# Nanobody design review: a Prevotellaceae DUF3127 protein

The target was a DUF3127 domain-containing protein from Prevotellaceae.

Target sequence: MIHIEGPIIKILPEKSGISQSGREWRERDVVIEHVTSLQYPKNIVVTFRGAQVDVVNQLGNGDAVGCDISIDTREWQGRWFNAVTGYNLMKLK

Starting nanobody, numbered sequentially along the chain: QLQLVESGGGLVQAGGSMRLSCAASRNIDFYAMGWHRQAPGKQRELVAKIVFTSADYADSVKGRFTISRDNTKNTVYLQMNSLKVEDTAVYYCAARELMKPTVYWGQGTQVTVSS

Here is the predicted structure of the unmutated complex.
Amino acid sequence: MIHIEGPIIKILPEKSGISQSGREWRERDVVIEHVTSLQYPKNIVVTFRGAQVDVVNQLGNGDAVGCDISIDTREWQGRWFNAVTGYNLMKLK
Amino acid sequence: QLQLVESGGGLVQAGGSMRLSCAASRNIDFYAMGWHRQAPGKQRELVAKIVFTSADYADSVKGRFTISRDNTKNTVYLQMNSLKVEDTAVYYCAARELMKPTVYWGQGTQVTVSS
């Protein structure tokens, strides 16, 4: 996994549902600016799931955070998308 | 369009302090704000930036410079302490709306540090 750090610039609405097995699932996407540059920022959307959503829910825009990311690729209707999942989310300082 | 006007530059003795201000023409709540500087014959370099409350600094100014913002006044500040001759440059305010590519620049303010 790759480690990233930076300020949170947007927190998207929580999503939830019930799986085929009856388990509740939760996820929340967070946009992190993970390269220190004013002119050429690198923003990454990171999906946090399950108990990590509770950590996200204690954070806000401007909080400096660190996390580990796993990248996986999915195909949908002939298009390929990278999915970025976050782990070990923590507020820095 | 966003307009940025710097002020507060001038002549200061080495070891002294100076505060730069950058007044924005509209609300800056969702802008990354920063200061760059350019000495004669050198490339423009990032000095400090602030995204919401998260500030970052160039290594050459850490511990000496502080960036801050007052969103109620649409204004960003750079407090410069323990000034050195090598801090002599034109200082530019810069702003970029979050998640957008366009960078707005001020016209710059001269800071001269004499020994």
């Amino acid at each position: 996994m790759i480690h990233i750090e930076g300020p949170i610039i947007k927190i998207l609405p929580e999503k939830s549902g019930i799986s085929q097995s009856g388990r509740e699932w939760r996820e929340r996407d967070v946009v992190i600016e993970h390269v220190t540059s004013l002119q050429y920022p690198k923003n990454i959307v990171v999906t946090f799931r399950g108990a990590q959503v509770d950590v996200v829910n204690q954070l806000g825009n401007g909080d400096a955070v660190g996390c580990d990311i796993s990248i996986d690729t999915r195909e949908w209707q002939g298009r390929w998308f990278n999915a970025v999942t976050g782990y070990n989310l923590m507020k820095l300082k | 369009q966003l307009q940025l006007v710097e002020s507060g530059g001038g002549l200061v003795q080495a070891g002294g302090s100076m505060r730069l201000s950058c007044a924005a023409s509209r609300n800056i709540d969702f802008y990354a704000m920063g200061w760059h500087r350019q000495a004669p014959g050198k490339q423009r370099e990032l000095v400090a930036k602030i995204v919401f409350t998260s500030a970052d600094y160039a290594d050459s100014v850490k511990g000496r410079f502080t960036i801050s913002r007052d969103n109620t006044k649409n204004t960003v500040y750079l407090q410069m302490n323990s000034l050195k001759v090598e801090d002599t440059a034109v200082y530019y305010c810069a702003a970029r709306e979050l998640m957008k590519p366009t960078v707005y620049w001020g016209q710059g303010t001269q800071v001269t540090v004499s020994s």

All structures and effects on binding described here are a prediction model's estimates, presumably reasonable but never measured.

## 1. M33I, V51I and A94Y

Binder V51, in CDR2, rested against target P7, while binder M33 and A94 only grazed target L38. The design ranked worse than its parent, the starting nanobody. It could not be placed reliably on the target, so no contacts explained the loss.

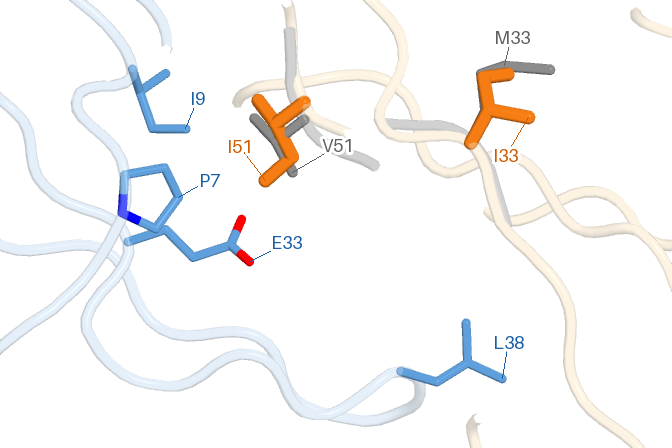
V51I and M33I near target P7, I9, E33 and L38, with old side chains gray, new ones orange and target residues blue. In every panel, a dashed line is a polar contact in that particular model; a bond that most other predictions lack is treated as absent in the text.

## 2. G34L and T53A

Both binder residues were peripheral, G34 brushing target L38 and T53 brushing target G62. Together the edits were predicted to weaken binding. No dependable pose emerged, though one possibility is that leucine needed more room than the glycine site offered.

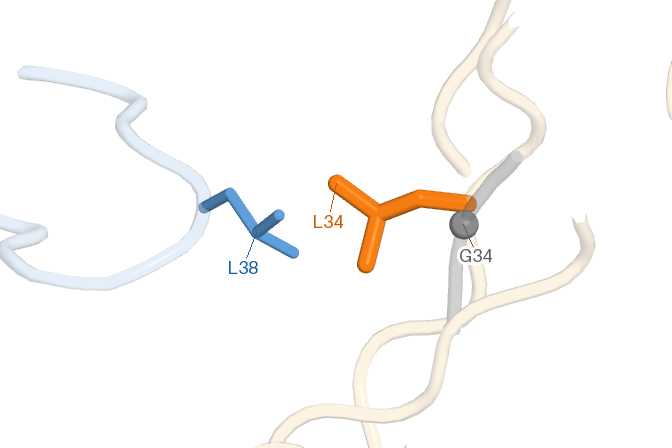
G34L beside target L38.

## 3. Y31F and A32P

In the binder's CDR1, Y31 had no consistent target contact and A32 only just reached target L38. This design scored below the parent, and its placement was uncertain. Proline restricts the backbone and may have distorted the loop.

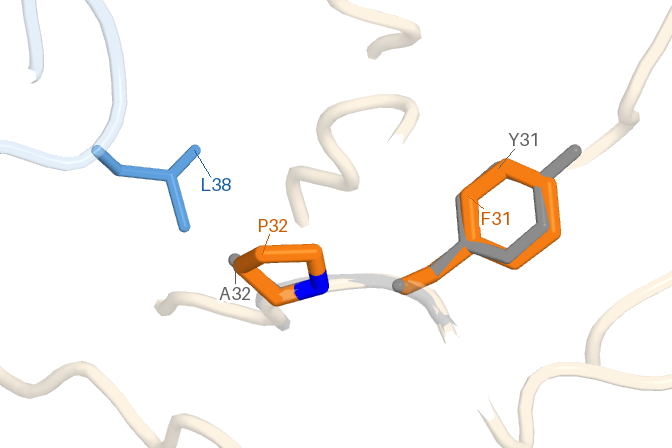
A32P and Y31F, laid onto the parent's pose, with target L38.

## 4. M33F and F52S

Binder F52 lay against target I9, N61 and G62, while binder M33 skimmed target L38. The pair ranked worse than the parent. There was no trustworthy pose to inspect, but replacing an aromatic ring with serine plausibly left that patch uncovered.

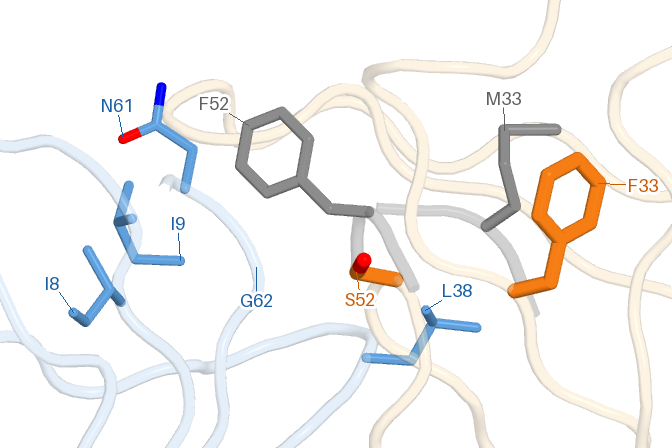
F52S and M33F with target I9, L38, N61 and G62.

## 5. G34D, R96G and L98E

In CDR3, binder R96 formed a salt bridge with target E33, hydrogen-bonded to the backbone of target L38 and leaned on target P41. Binder L98 covered target I9, and binder G34 grazed target L38. Predicted binding weakened, and no pose was convincing. Losing the arginine while adding two acids probably suited neither the target's acidic E33 nor its nonpolar I9.

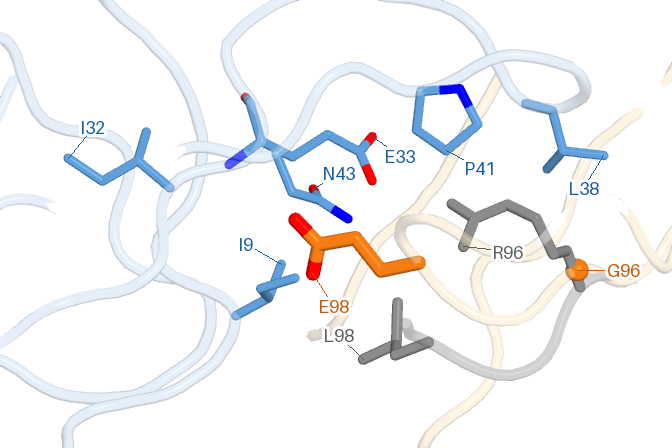
R96G and L98E, laid onto the parent's pose, with target I9, E33, L38 and P41.

## 6. S54Y and A94G

Binder S54 made only glancing contact with target P7, G62 and A64, as did binder A94 with target L38. The design scored far above the parent and replaced it.

Y54 settled against target P7, T36 and A64, while G94 remained marginal. Binder K49 gained a hydrogen bond to target T36, and binder V103 and W105 closed onto target L38. The ring may have filled a gap while the lost methyl allowed a closer approach, but neither edit was tried alone.

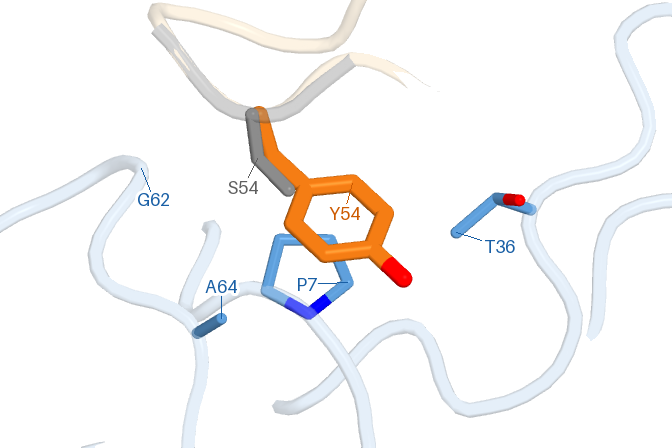
S54Y with target P7, T36, G62 and A64.

## 7. Y31F, Y54S and V103I

Binder Y54 covered target P7, T36 and A64, binder V103 met target L38 and Q39, and binder Y31 had no steady partner. The design ranked about level with the parent, which was kept.

The pose shifted, and the backbone of S54 hydrogen-bonded to target E5. I103 kept the valine's contacts and F31 stayed unengaged, while binder F52 left target I9 and N61. The new arrangement apparently compensated for the missing ring.

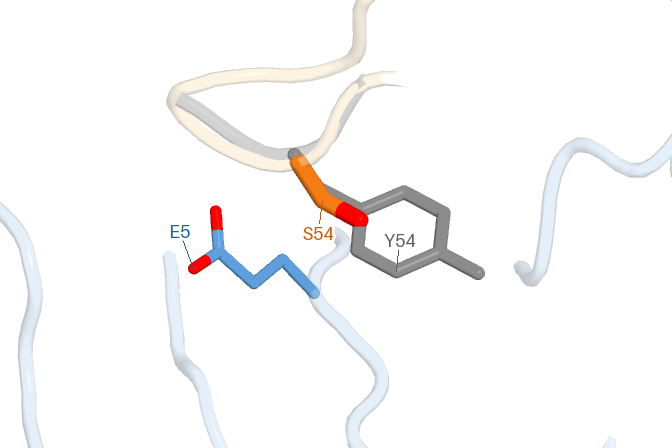
Y54S near target E5, with the parent laid onto the new pose.

## 8. M33F, F52Q and Y54F

Two CDR2 rings changed: binder F52, on target I9, N61 and G62, and binder Y54, on target P7, T36 and A64. Binder M33 scarcely met target L38. The result ranked far worse than the parent.

F54 and F33 preserved the earlier contacts, but Q52 retained only target G62. Lost cover over target I9 was the most visible explanation, although the other edits could have contributed.

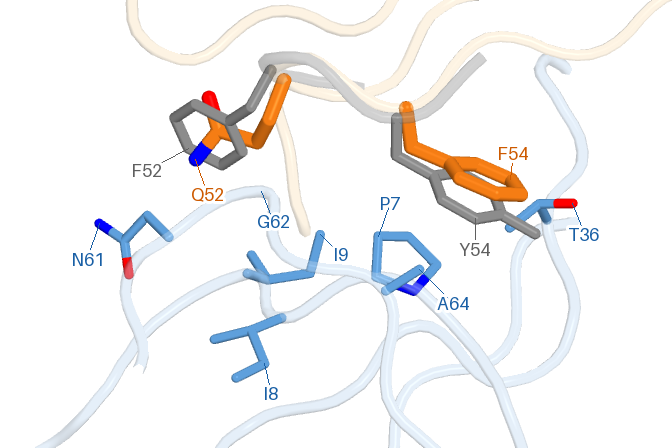
Y54F and F52Q with target P7, I9, T36, N61, G62 and A64.

## 9. A32L, Y54S and V103L

Binder A32 brushed target L38, binder Y54 sat on target P7, T36 and A64, and binder V103 touched target L38 and Q39. These edits were predicted to weaken binding greatly.

In a shifted pose, L32 met target V35, S37 and L38, S54 hydrogen-bonded to target E5, and L103 lost target Q39. Since Y54S had been tolerated in design 7, the leucines were the likelier cause.

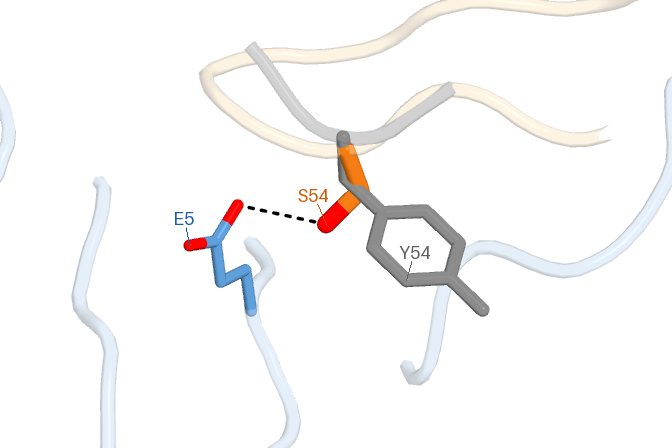
Y54S and target E5, with the parent superposed on the new pose.

## 10. G94A and M99G

Binder M99 lay on target I9, and binder G94 lightly touched target L38. The design fell far below the parent in score and had no reliable pose. Stripping a nonpolar side chain from target I9 and restoring the methyl at binder position 94 could both have hurt.

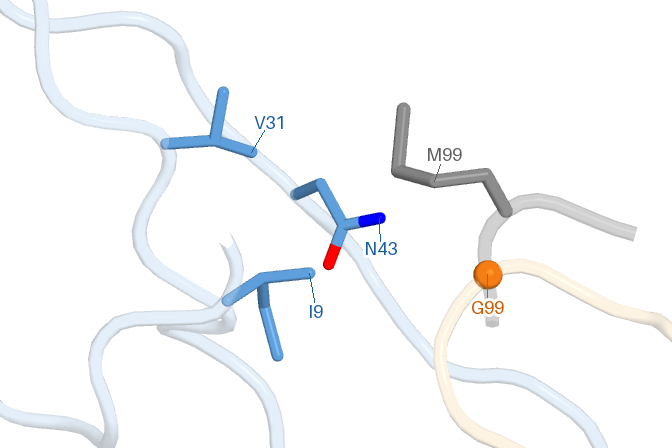
M99G with target I9, V31 and N43.

## 11. A95F and R96N

Binder R96 held its salt bridge to target E33, its hydrogen bond to the target L38 backbone and its packing against L38 and P41. Binder A95 merely grazed target L38. Predicted binding was much weaker than the parent's.

N96 hardly reached target L38 and P41, and F95 found no steady partner. Binder K49 took up a salt bridge with target E33 but lost its hydrogen bond to target T36. Short, neutral asparagine seemed unable to replace arginine's reach and charge.

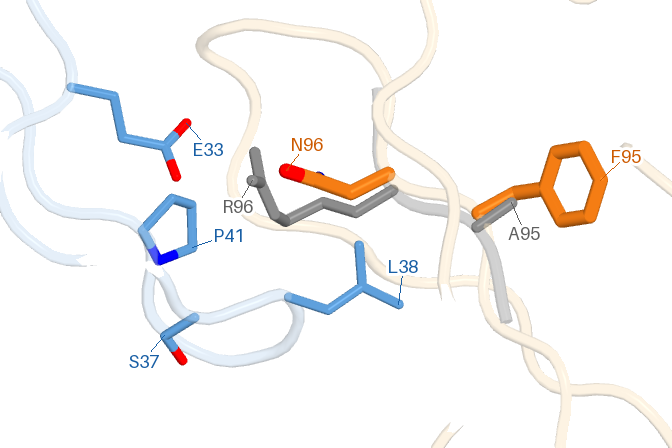
R96N and A95F with target E33, S37, L38 and P41.

## 12. F52Y and M99L

Binder F52 and M99 shared target I9, with F52 also touching target N61 and G62. This design ranked better and became the parent.

Y52 kept the ring's contacts and added a hydrogen bond to the backbone of target I9. L99 packed against target I9 and N43. Either the added hydroxyl or a snugger fit of the branched leucine could explain the gain.

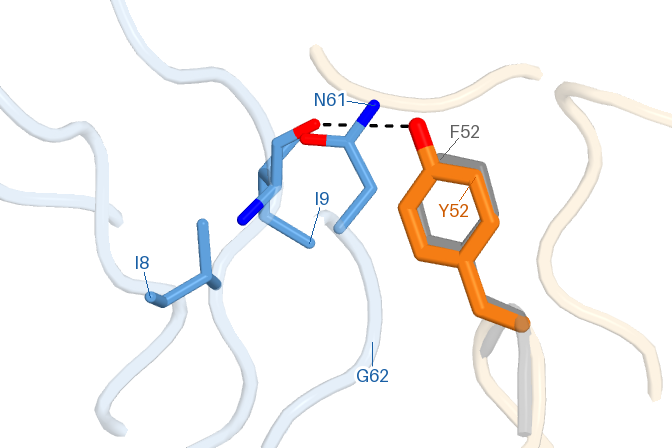
F52Y with target I8, I9, N61 and G62.

## 13. G34I, G94F and V103L

Binder G34 and G94 bordered target L38, while binder V103 pressed on target L38 and Q39. The design scored below the parent.

None of the new side chains held a steady target contact. Target L38 lost its packing with binder R96 and met binder L46 and K49 instead. Bulk at the glycines may have pushed it out of its niche.

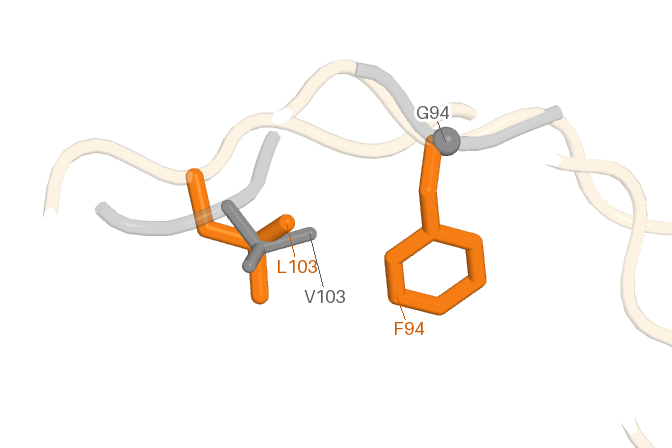
V103L and G94F, with the parent laid onto the new pose.

## 14. M33F and L99R

Binder L99 rested on target I9 and N43, and binder M33 skimmed target L38. The edits were predicted to weaken binding sharply.

R99 had no consistent target contact, while F33 stayed marginal. A charged side chain was probably a poor match for target I9, though M33F appeared only in losing designs and may have shared the blame.

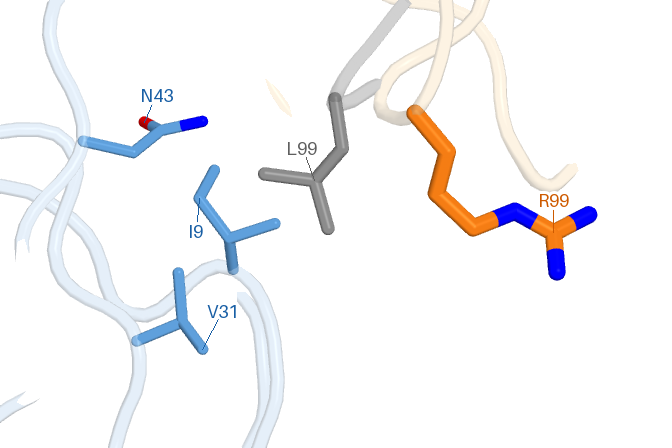
L99R with target I9, V31 and N43.

## 15. G34N, K49Y and V103W

Binder K49 lay along target T36 and hydrogen-bonded to it. Binder V103 contacted target L38 and Q39, with binder G34 at the edge of L38. The design ranked far worse than the parent.

The pose moved, leaving Y49 on target V35, W103 on target Q39 alone and N34 unengaged. Binder R96 and W105 both lost target L38, suggesting that the larger residues disrupted the fit around it.

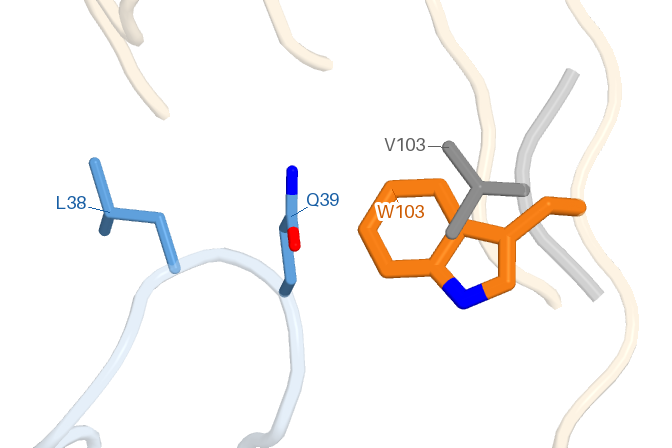
V103W with target L38 and Q39.

## 16. Y31F, V51I and E97Q

Binder V51 touched target P7, whereas binder Y31 and E97 had no steady target contact. The combination was predicted to strengthen binding and was carried forward as the parent.

I51 now packed against target T36, while F31 and Q97 remained unengaged. That packing may have helped, as might removing a negative charge, but the contacts did not single out a cause.

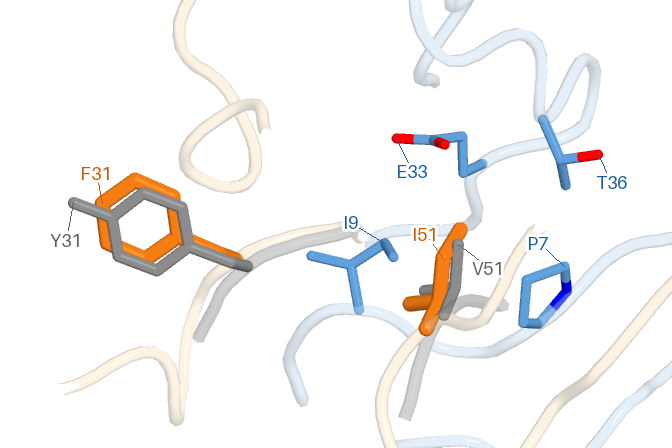
V51I and Y31F with target P7, I9, E33 and T36.

## 17. K49Q and L98A

Binder K49 hydrogen-bonded to target T36, and binder L98 lay over target I9. The design scored far below the parent.

Q49 hydrogen-bonded to target T36 and to the backbone at T36 and L38, but A98 scarcely reached target I9. The extra polar contacts apparently could not offset the loss of nonpolar cover, the loss of positive charge, or both.

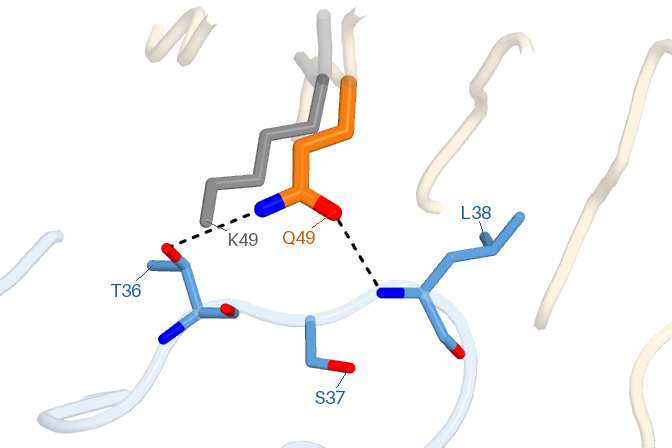
K49Q with target T36, S37 and L38.

## 18. Y52I and A95L

Binder Y52 hydrogen-bonded to the target I9 backbone and covered target I9, N61 and G62. Binder A95 brushed target L38. Against the parent, this design ranked far worse.

The binder shifted, placing I52 against target E5, G6, A64, L92 and K93, with a backbone hydrogen bond to E5. L95 stayed marginal, and binder K49 lost target T36. The tyrosine had probably helped anchor the earlier pose.

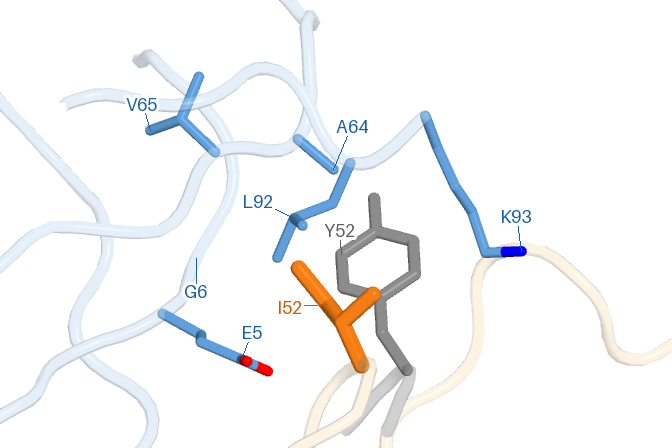
Y52I near target E5, G6, A64, L92 and K93, with the parent laid onto the new pose.

## 19. I51M and L98T

Binder I51 sat against target T36, and binder L98 against target I9. Predicted binding dropped steeply from the parent's.

M51 instead met target E5 and V35, and T98 met target P7. As in design 17, a smaller residue at binder position 98 no longer covered target I9, a plausible cause that was never isolated.

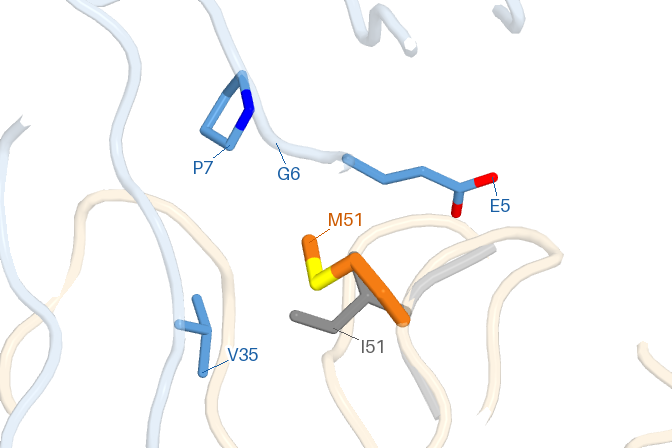
I51M near target E5, G6, P7 and V35, with the parent superposed on the new pose.

## The final design and what the target favors

Design 16 was the best overall and ranked far better than the start, with a confidently predicted interface. It carried Y31F, V51I, F52Y, S54Y, A94G, E97Q and M99L.

Final sequence: QLQLVESGGGLVQAGGSMRLSCAASRNIDFFAMGWHRQAPGKQRELVAKIIYTYADYADSVKGRFTISRDNTKNTVYLQMNSLKVEDTAVYYCGARQLLKPTVYWGQGTQVTVSS

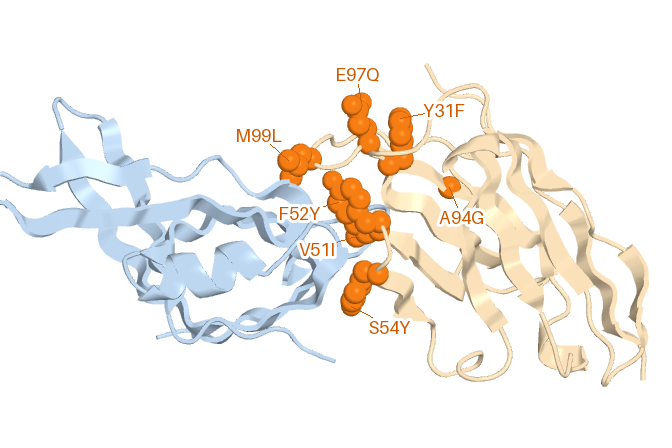
The final complex, with the target pale blue, the binder pale orange and side chains that differ from the start as orange spheres.

The predictions favored nonpolar cover over target I9. Binder L98 and L99 supplied it, with L99 also reaching target V31 and N43, alongside an aromatic ring at binder position 52, where tyrosine added a hydrogen bond to the target backbone. Nearby, binder K49 and I51 held target T36. Binder Y54 covered target P7 and A64, although serine was tolerated there in one shifted pose.

Around target L38, the predictions favored arginine at binder position 96, which could reach both the L38 backbone and the charge of target E33. Binder H36, V103 and W105 packed around that leucine, with glycines at binder positions 34 and 94 apparently leaving it room.

Because edits always came in groups, these preferences are inferences. The predictions argued against enlarging those glycines, replacing binder K49 or R96, removing the ring at binder position 52, or putting small or charged residues at binder positions 98 and 99.